Substitutions in a minibinder against an Actinomycetes PglD N-terminal domain-containing protein

The target is a PglD N-terminal domain-containing protein from an Actinomycetes bacterium.

Target sequence: MAPQPIVIVGAGGMGREVLQLVRDIENHSAGSWEFAGFLDEVIPAPNLMASVNAHYVGRPSDTTCLNDLPSNCAFAVAVGSGIDRSVNFDLLGSAGLEPATLIHPTAVVGSVVTMEPGQTVCAGTVITTNVRLGVGTQINMLCTVAHDVVVGSFVTLSPGAIISGSVTIGSFATIGSNASVIPGVTLGEGCTVGAGAAVIRDVEPGTTVVGVPAHPISGR

Starting binder sequence: MRRFLILVNHEGRLFINNVEVPDSSDPTDEQIEEALEQIRKQLKEEYGVDEIDEKDIKIQPQAIQQ

This is the structural model for those sequences.
């Protein structure tokens, strides 16, 4: 069986990290993916593309370049904003491309894990048991997602985020680098947890919390 | 011990379980079927799917920790 073509939306630093993720997958066990180039609204610097032996296909908003991709082409969206990821999921999905799920070979995935389409699970992350991940959720390096956690759609877990058991994370939430959440907490839709924050109580939708212990920021 | 992921793809959604075996071993058919049992139950109960097509099942090793 031939590998499936895959384009990466976002040719910046995260895009190059997702390309490395694809390559790590193929180096570990070949046959899944064939990288087909970057899509980005901004033309990427040529030296950065050369440094990773990659090429630029065009803009994700340009239906002409999307129509030139193979009919079975998959996509991954390598941008940190959950809202921006959802926009690109809609653009590429409307063009007939399929969202790819990418799980780094070093990620530990336990039993009874369900992933909606379009996951990115980066190196060193541990997902334990009875975990559900919503559409287009991005889990960066060295995260922990413990038992009975439910993660909504287009959530971003930044590097080193620690999510304890039975936590619920609403869609579009952003969990900052090295933040921790104690068991049983609900993180509301669209909330932001600041880097290094220690969350010890529920977070209201749309709010930003910071600090140890985490508290809402005035004026958001 | 080595861990193998058992992945079932149903319409783009992944259902994941695992099998642990001694180093240098592969999972047996019996171990794979045991790991699939939870996935089959979930597919039937939550999605009304009675059978899993073998083409939708993947078995892959996890990288060694340590």

Every structure and every effect on binding described here is predicted by computation, not measured.

The first variant makes two substitutions in the binder's second strand, R13Q and I16A. In the parent, Arg13 lies against the target's Thr114 and forms a salt bridge with its Glu116, while Ile16 rests on the target's Val109, Val113 and Met115. The modelled interface deteriorates. Gln13 hydrogen-bonds to Glu116 but cannot pair charges with it, and Ala16 keeps the backbone hydrogen bonds to the target's Val112 and Val113 while losing the hydrophobic contacts. Either could explain the loss, and the starting design remains the parent.

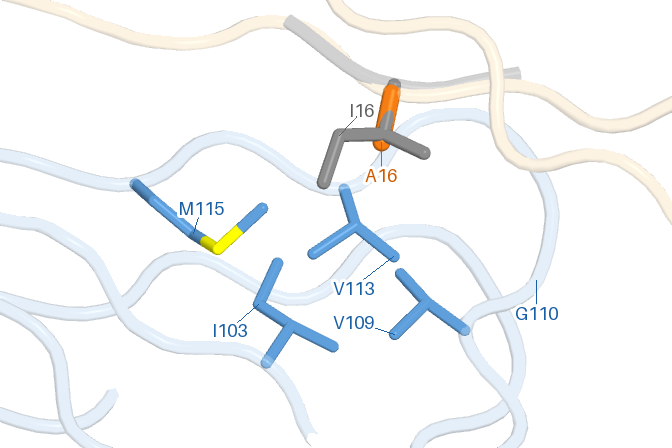
I16A among the target's Val109, Val113 and Met115, with the old side chain in gray, the new one in orange and target residues in blue. Only one of the repeated predictions is pictured each time, with dashes for its possible hydrogen bonds; only those that persist from model to model count as bonds in the text.

Q62I changes a loop residue near the binder's C-terminus, where Gln62 hydrogen-bonds to the backbone of the target's Ala107 and touches its Val108. The result is a predicted loss. Ile62 only grazes the target's His28, Pro105 and Ala107. Its side chain cannot form a hydrogen bond, and it apparently finds no hydrophobic contact to compensate.

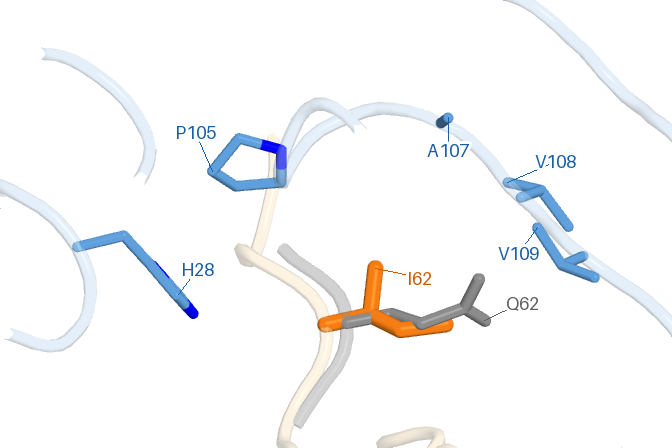
Q62I with the target's His28, Pro105, Ala107 and Val108.

Next come L14Y and N18S, both in the binder's second strand. Leu14 touches the target's Thr101 and pairs backbone to backbone with its Met115, and Asn18 hydrogen-bonds to the backbone of the target's Gly110. The modelled interface is essentially unchanged, so the parent stays. Tyr14 preserves what leucine did, while Ser18 sits against Gly110 without the hydrogen bond. Both substitutions seem tolerated, though opposing effects could cancel.

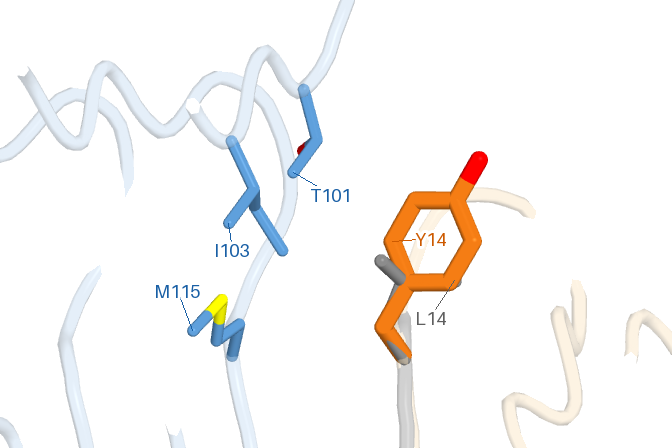
L14Y beside the target's Thr101, Ile103 and Met115.

Another variant combines L5I and R13L. Leu5, in the binder's first strand, leans on the target's Val109, and Arg13 contacts its Thr114 and Glu116. A large predicted loss follows. Ile5, which branches closer to the backbone, hardly reaches Val109. Leu13 still touches Glu116 but offers that carboxylate neither a positive charge nor a hydrogen bond. Both substitutions plausibly contribute.

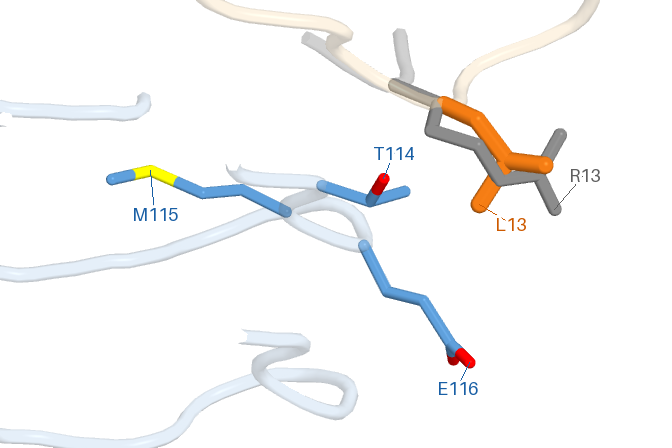
R13L next to the target's Thr114, Met115 and Glu116.

L14D puts a short acidic side chain where the binder's leucine meets the target's Thr101. There is no appreciable predicted change, and the substitution is not kept. Asp14 gives up the Thr101 contact but retains the backbone hydrogen bond with Met115, and the binder's Leu5 and Gln60 pick up contacts with the target's Ile103. Since aspartate and tyrosine both seem acceptable, position 14 probably contributes mainly through its backbone.

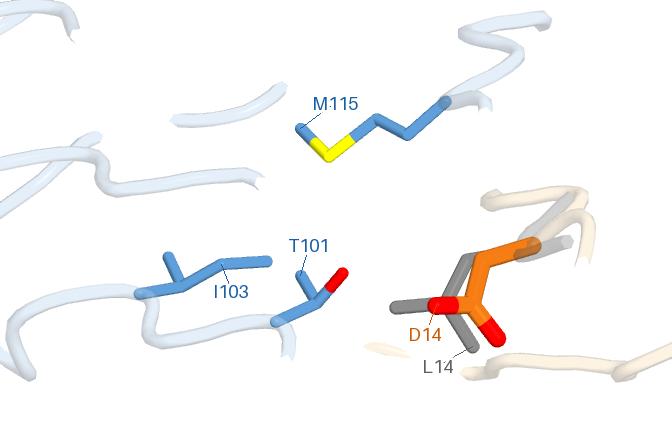
L14D with the target's Thr101, Ile103 and Met115.

N18A removes the binder amide that hydrogen-bonds to the backbone of the target's Gly110. The modelled interface improves, and this variant becomes the parent. Ala18 fits against Gly110, the binder's Arg3 gains a hydrogen bond to the backbone of the target's Val109, and Leu14 now also touches Met115 through its side chain. A small methyl group may let the binder settle closer to this target loop without the cost of stripping water from an amide. The earlier serine was small too, but it was polar and came with another substitution.

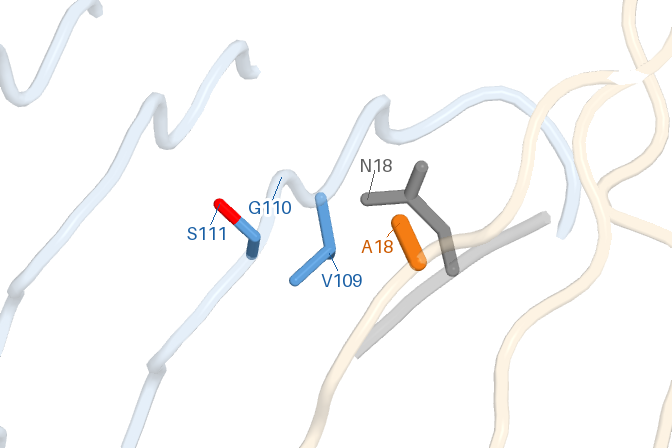
N18A at the target's Val109, Gly110 and Ser111.

F15L and Q38F are then made together. The binder's Phe15, in the second strand, lies over the target's Thr114, while Gln38, in the helix, just brushes the target's Val112. The pair brings a predicted gain and joins N18A in the new parent. Phe38 now rests on Val112, whereas Leu15 makes only faint contact with Val113 and Thr114. The side-chain contacts of Leu14 with Met115 and Ala18 with Gly110 fall away. Covering a hydrophobic valine with an aromatic ring is a plausible source of the gain, but neither substitution is tested alone.

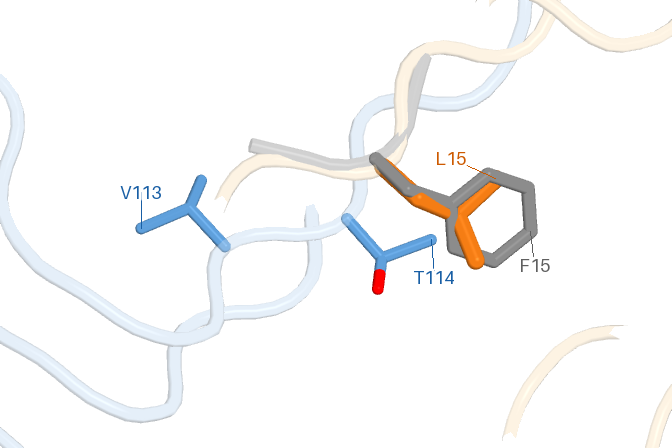
F15L alongside the target's Val113 and Thr114.

The following variant carries L14W and N17Q. In the current parent, Leu14 holds the target's Met115 through the backbone, and Asn17 lightly touches its Ser111 and Val112. This time the modelled interface deteriorates. Trp14 reaches Thr101 and Gln17 hydrogen-bonds to the backbone of Val112, while the binder's Arg13 loses contact with Thr114. The bulky indole may disturb its neighbor, though the contacts do not settle the cause.

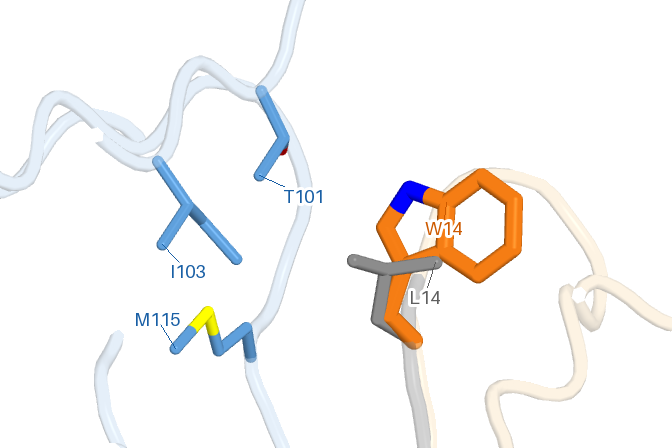
L14W near the target's Thr101, Ile103 and Met115.

I16M is paired with I64L. The binder's Ile16 sits among the target's Val109, Val113 and Met115, and Ile64, in the C-terminal loop, skims the target's Val108. The prediction is a loss. Met16 keeps all of isoleucine's partners and Leu64 makes firmer contact with Val108, so the contacts do not explain it. One possibility is that flexible methionine suits the strand and its hydrophobic patch less well than β-branched isoleucine.

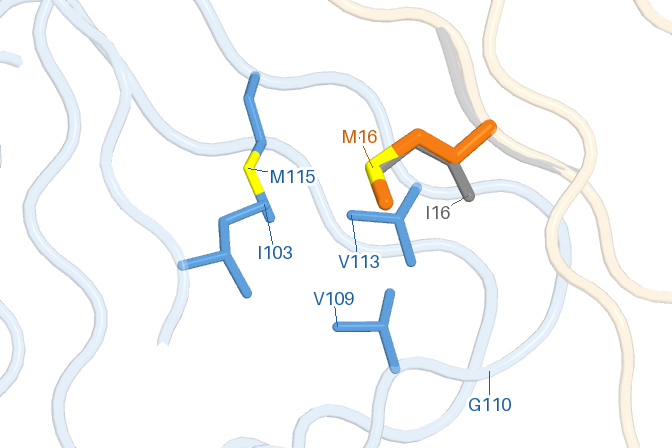
I16M among the target's Val109, Val113 and Met115.

R13Q is now tried alone, replacing the binder arginine that lies along the target's Thr114 and bridges to its Glu116. The modelled interface deteriorates sharply. Gln13 still touches Glu116, but the salt bridge and the Thr114 contact are gone, as are the contacts of the binder's Ala18 with Ser111 and Gln62 with Val108. Together with the earlier leucine variant, this suggests that position 13 needs a long, positively charged side chain.

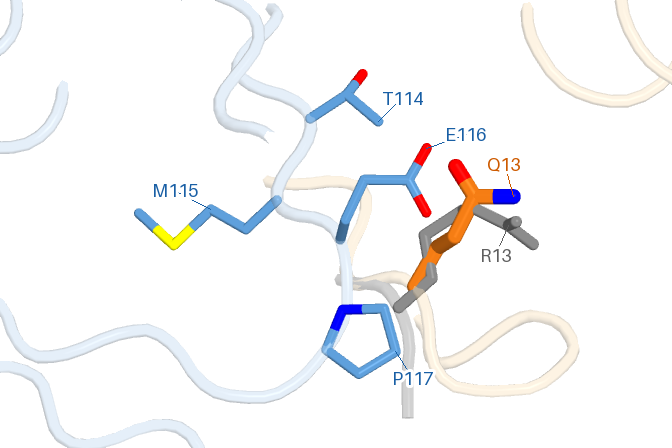
R13Q facing the target's Thr114, Met115, Glu116 and Pro117.

I16A is next combined with E46K. Ile16 covers the target's Val109, Val113 and Met115, and Glu46, in the binder's helix, forms a salt bridge with the target's Arg132. The predicted loss is large. Ala16 retains only its backbone hydrogen bonds, Lys46 places a positive charge near Arg132, and the binder's Gln42 loses its hydrogen bond to the target's Thr114. Lost hydrophobic contact and charge repulsion are both likely costs, but this variant cannot apportion them.

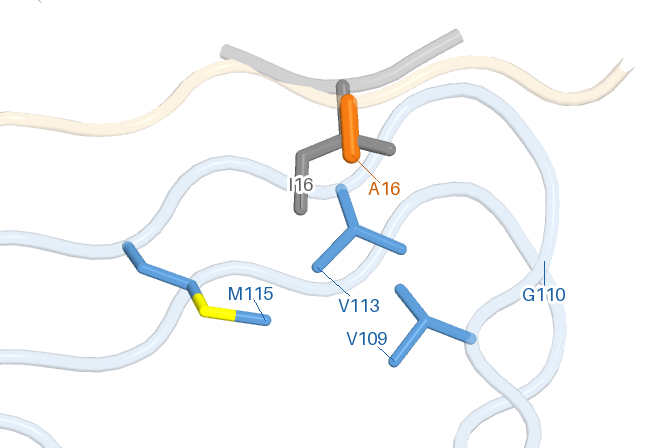
I16A, from the variant that also carries E46K, with the target's Val109, Val113 and Met115.

S25E alters a binder loop residue that has no lasting contact with the target. The modelled interface stays much the same, and the parent is retained. Glu25 finds no partner either, so its charge is probably too remote to matter.

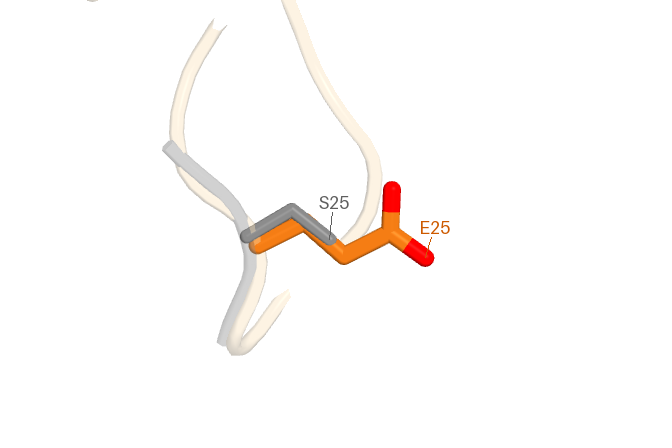
S25E, with no target residue near enough to be drawn.

I16A on its own shortens the binder side chain that meets the target's Val109, Val113 and Met115. It produces a large predicted loss. The backbone hydrogen bonds to Val112 and Val113 survive, but alanine cannot reach across the hydrophobic patch. Strand pairing alone therefore seems insufficient. This substitution could also account for the loss seen with E46K, leaving the cost of that charge reversal unknown.

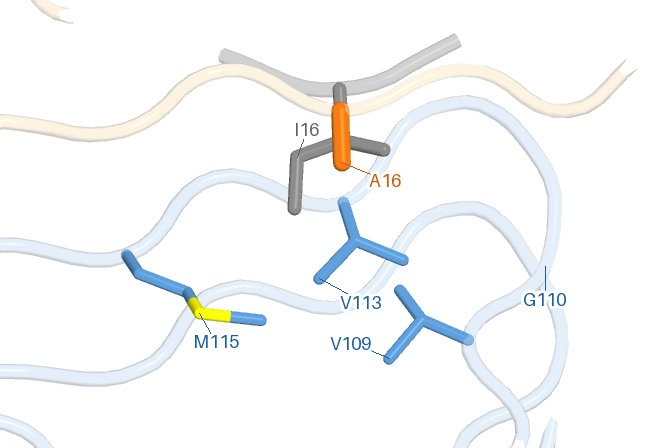
I16A as a single substitution, with the target's Val109, Gly110, Val113 and Met115.

F4Y adds a hydroxyl to a residue in the binder's first strand that does not consistently touch the target. Neither gain nor loss is predicted, and it is not carried forward. Tyr4 also stays clear of the target, which probably explains the lack of effect.

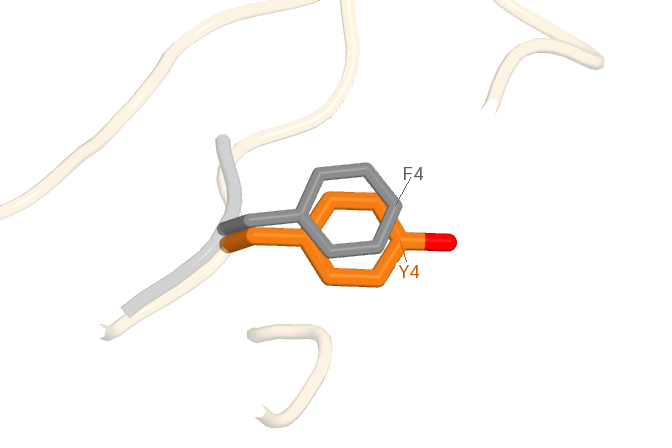
F4Y, with no target residue close enough to be shown.

N17Q alone lengthens the binder amide that brushes the target's Ser111 and Val112. The modelled interface holds steady, and so does the parent. Gln17 hydrogen-bonds to the backbone of Val112, and Ala18 gains a backbone hydrogen bond to Ser111. Such exposed bonds may merely replace bonds to water. The result also points to tryptophan as the likelier cause of the loss when L14W and N17Q came together.

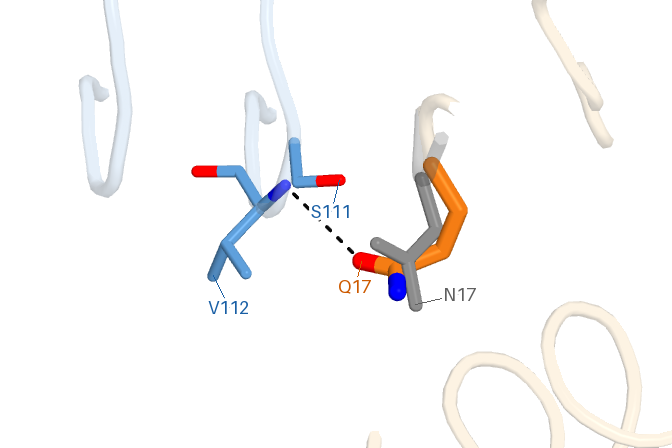
N17Q beside the target's Ser111 and Val112.

The best design overall carries F15L, N18A and Q38F. Its interface is modelled with confidence and shows a large predicted gain over the starting design.

Final binder sequence: MRRFLILVNHEGRLLINAVEVPDSSDPTDEQIEEALEFIRKQLKEEYGVDEIDEKDIKIQPQAIQQ

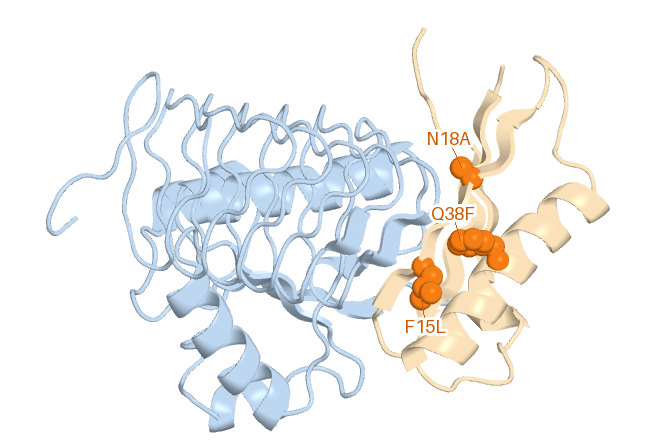
The whole final complex, with the target in pale blue, the binder in pale orange and the side chains that differ from the start as orange spheres.

The predictions favor a binder strand that pairs with the backbone of the target's Val112, Val113 and Met115, anchored by isoleucine at binder position 16 over the target's Val109, Val113 and Met115, and by arginine at position 13 opposite the target's Glu116. They also favor alanine at position 18 beside the target's Gly110 and Ser111, and the pair of Leu15 and Phe38, with the ring covering the target's Val112. Glutamine is preferred to isoleucine at position 62, where it can hydrogen-bond to the target's loop backbone.

The best model also keeps the binder's Arg3 and Leu5 at the target's Val109, Gln42 at Thr114 and Glu46 at Arg132, although their separate contributions are untested. Positions 4, 17 and 25 tolerate the substitutions tried, and position 14 appears permissive short of tryptophan. The predictions argue most strongly against shrinking Ile16 or neutralizing Arg13, and general chemistry cautions against a positive charge next to the target's Arg132.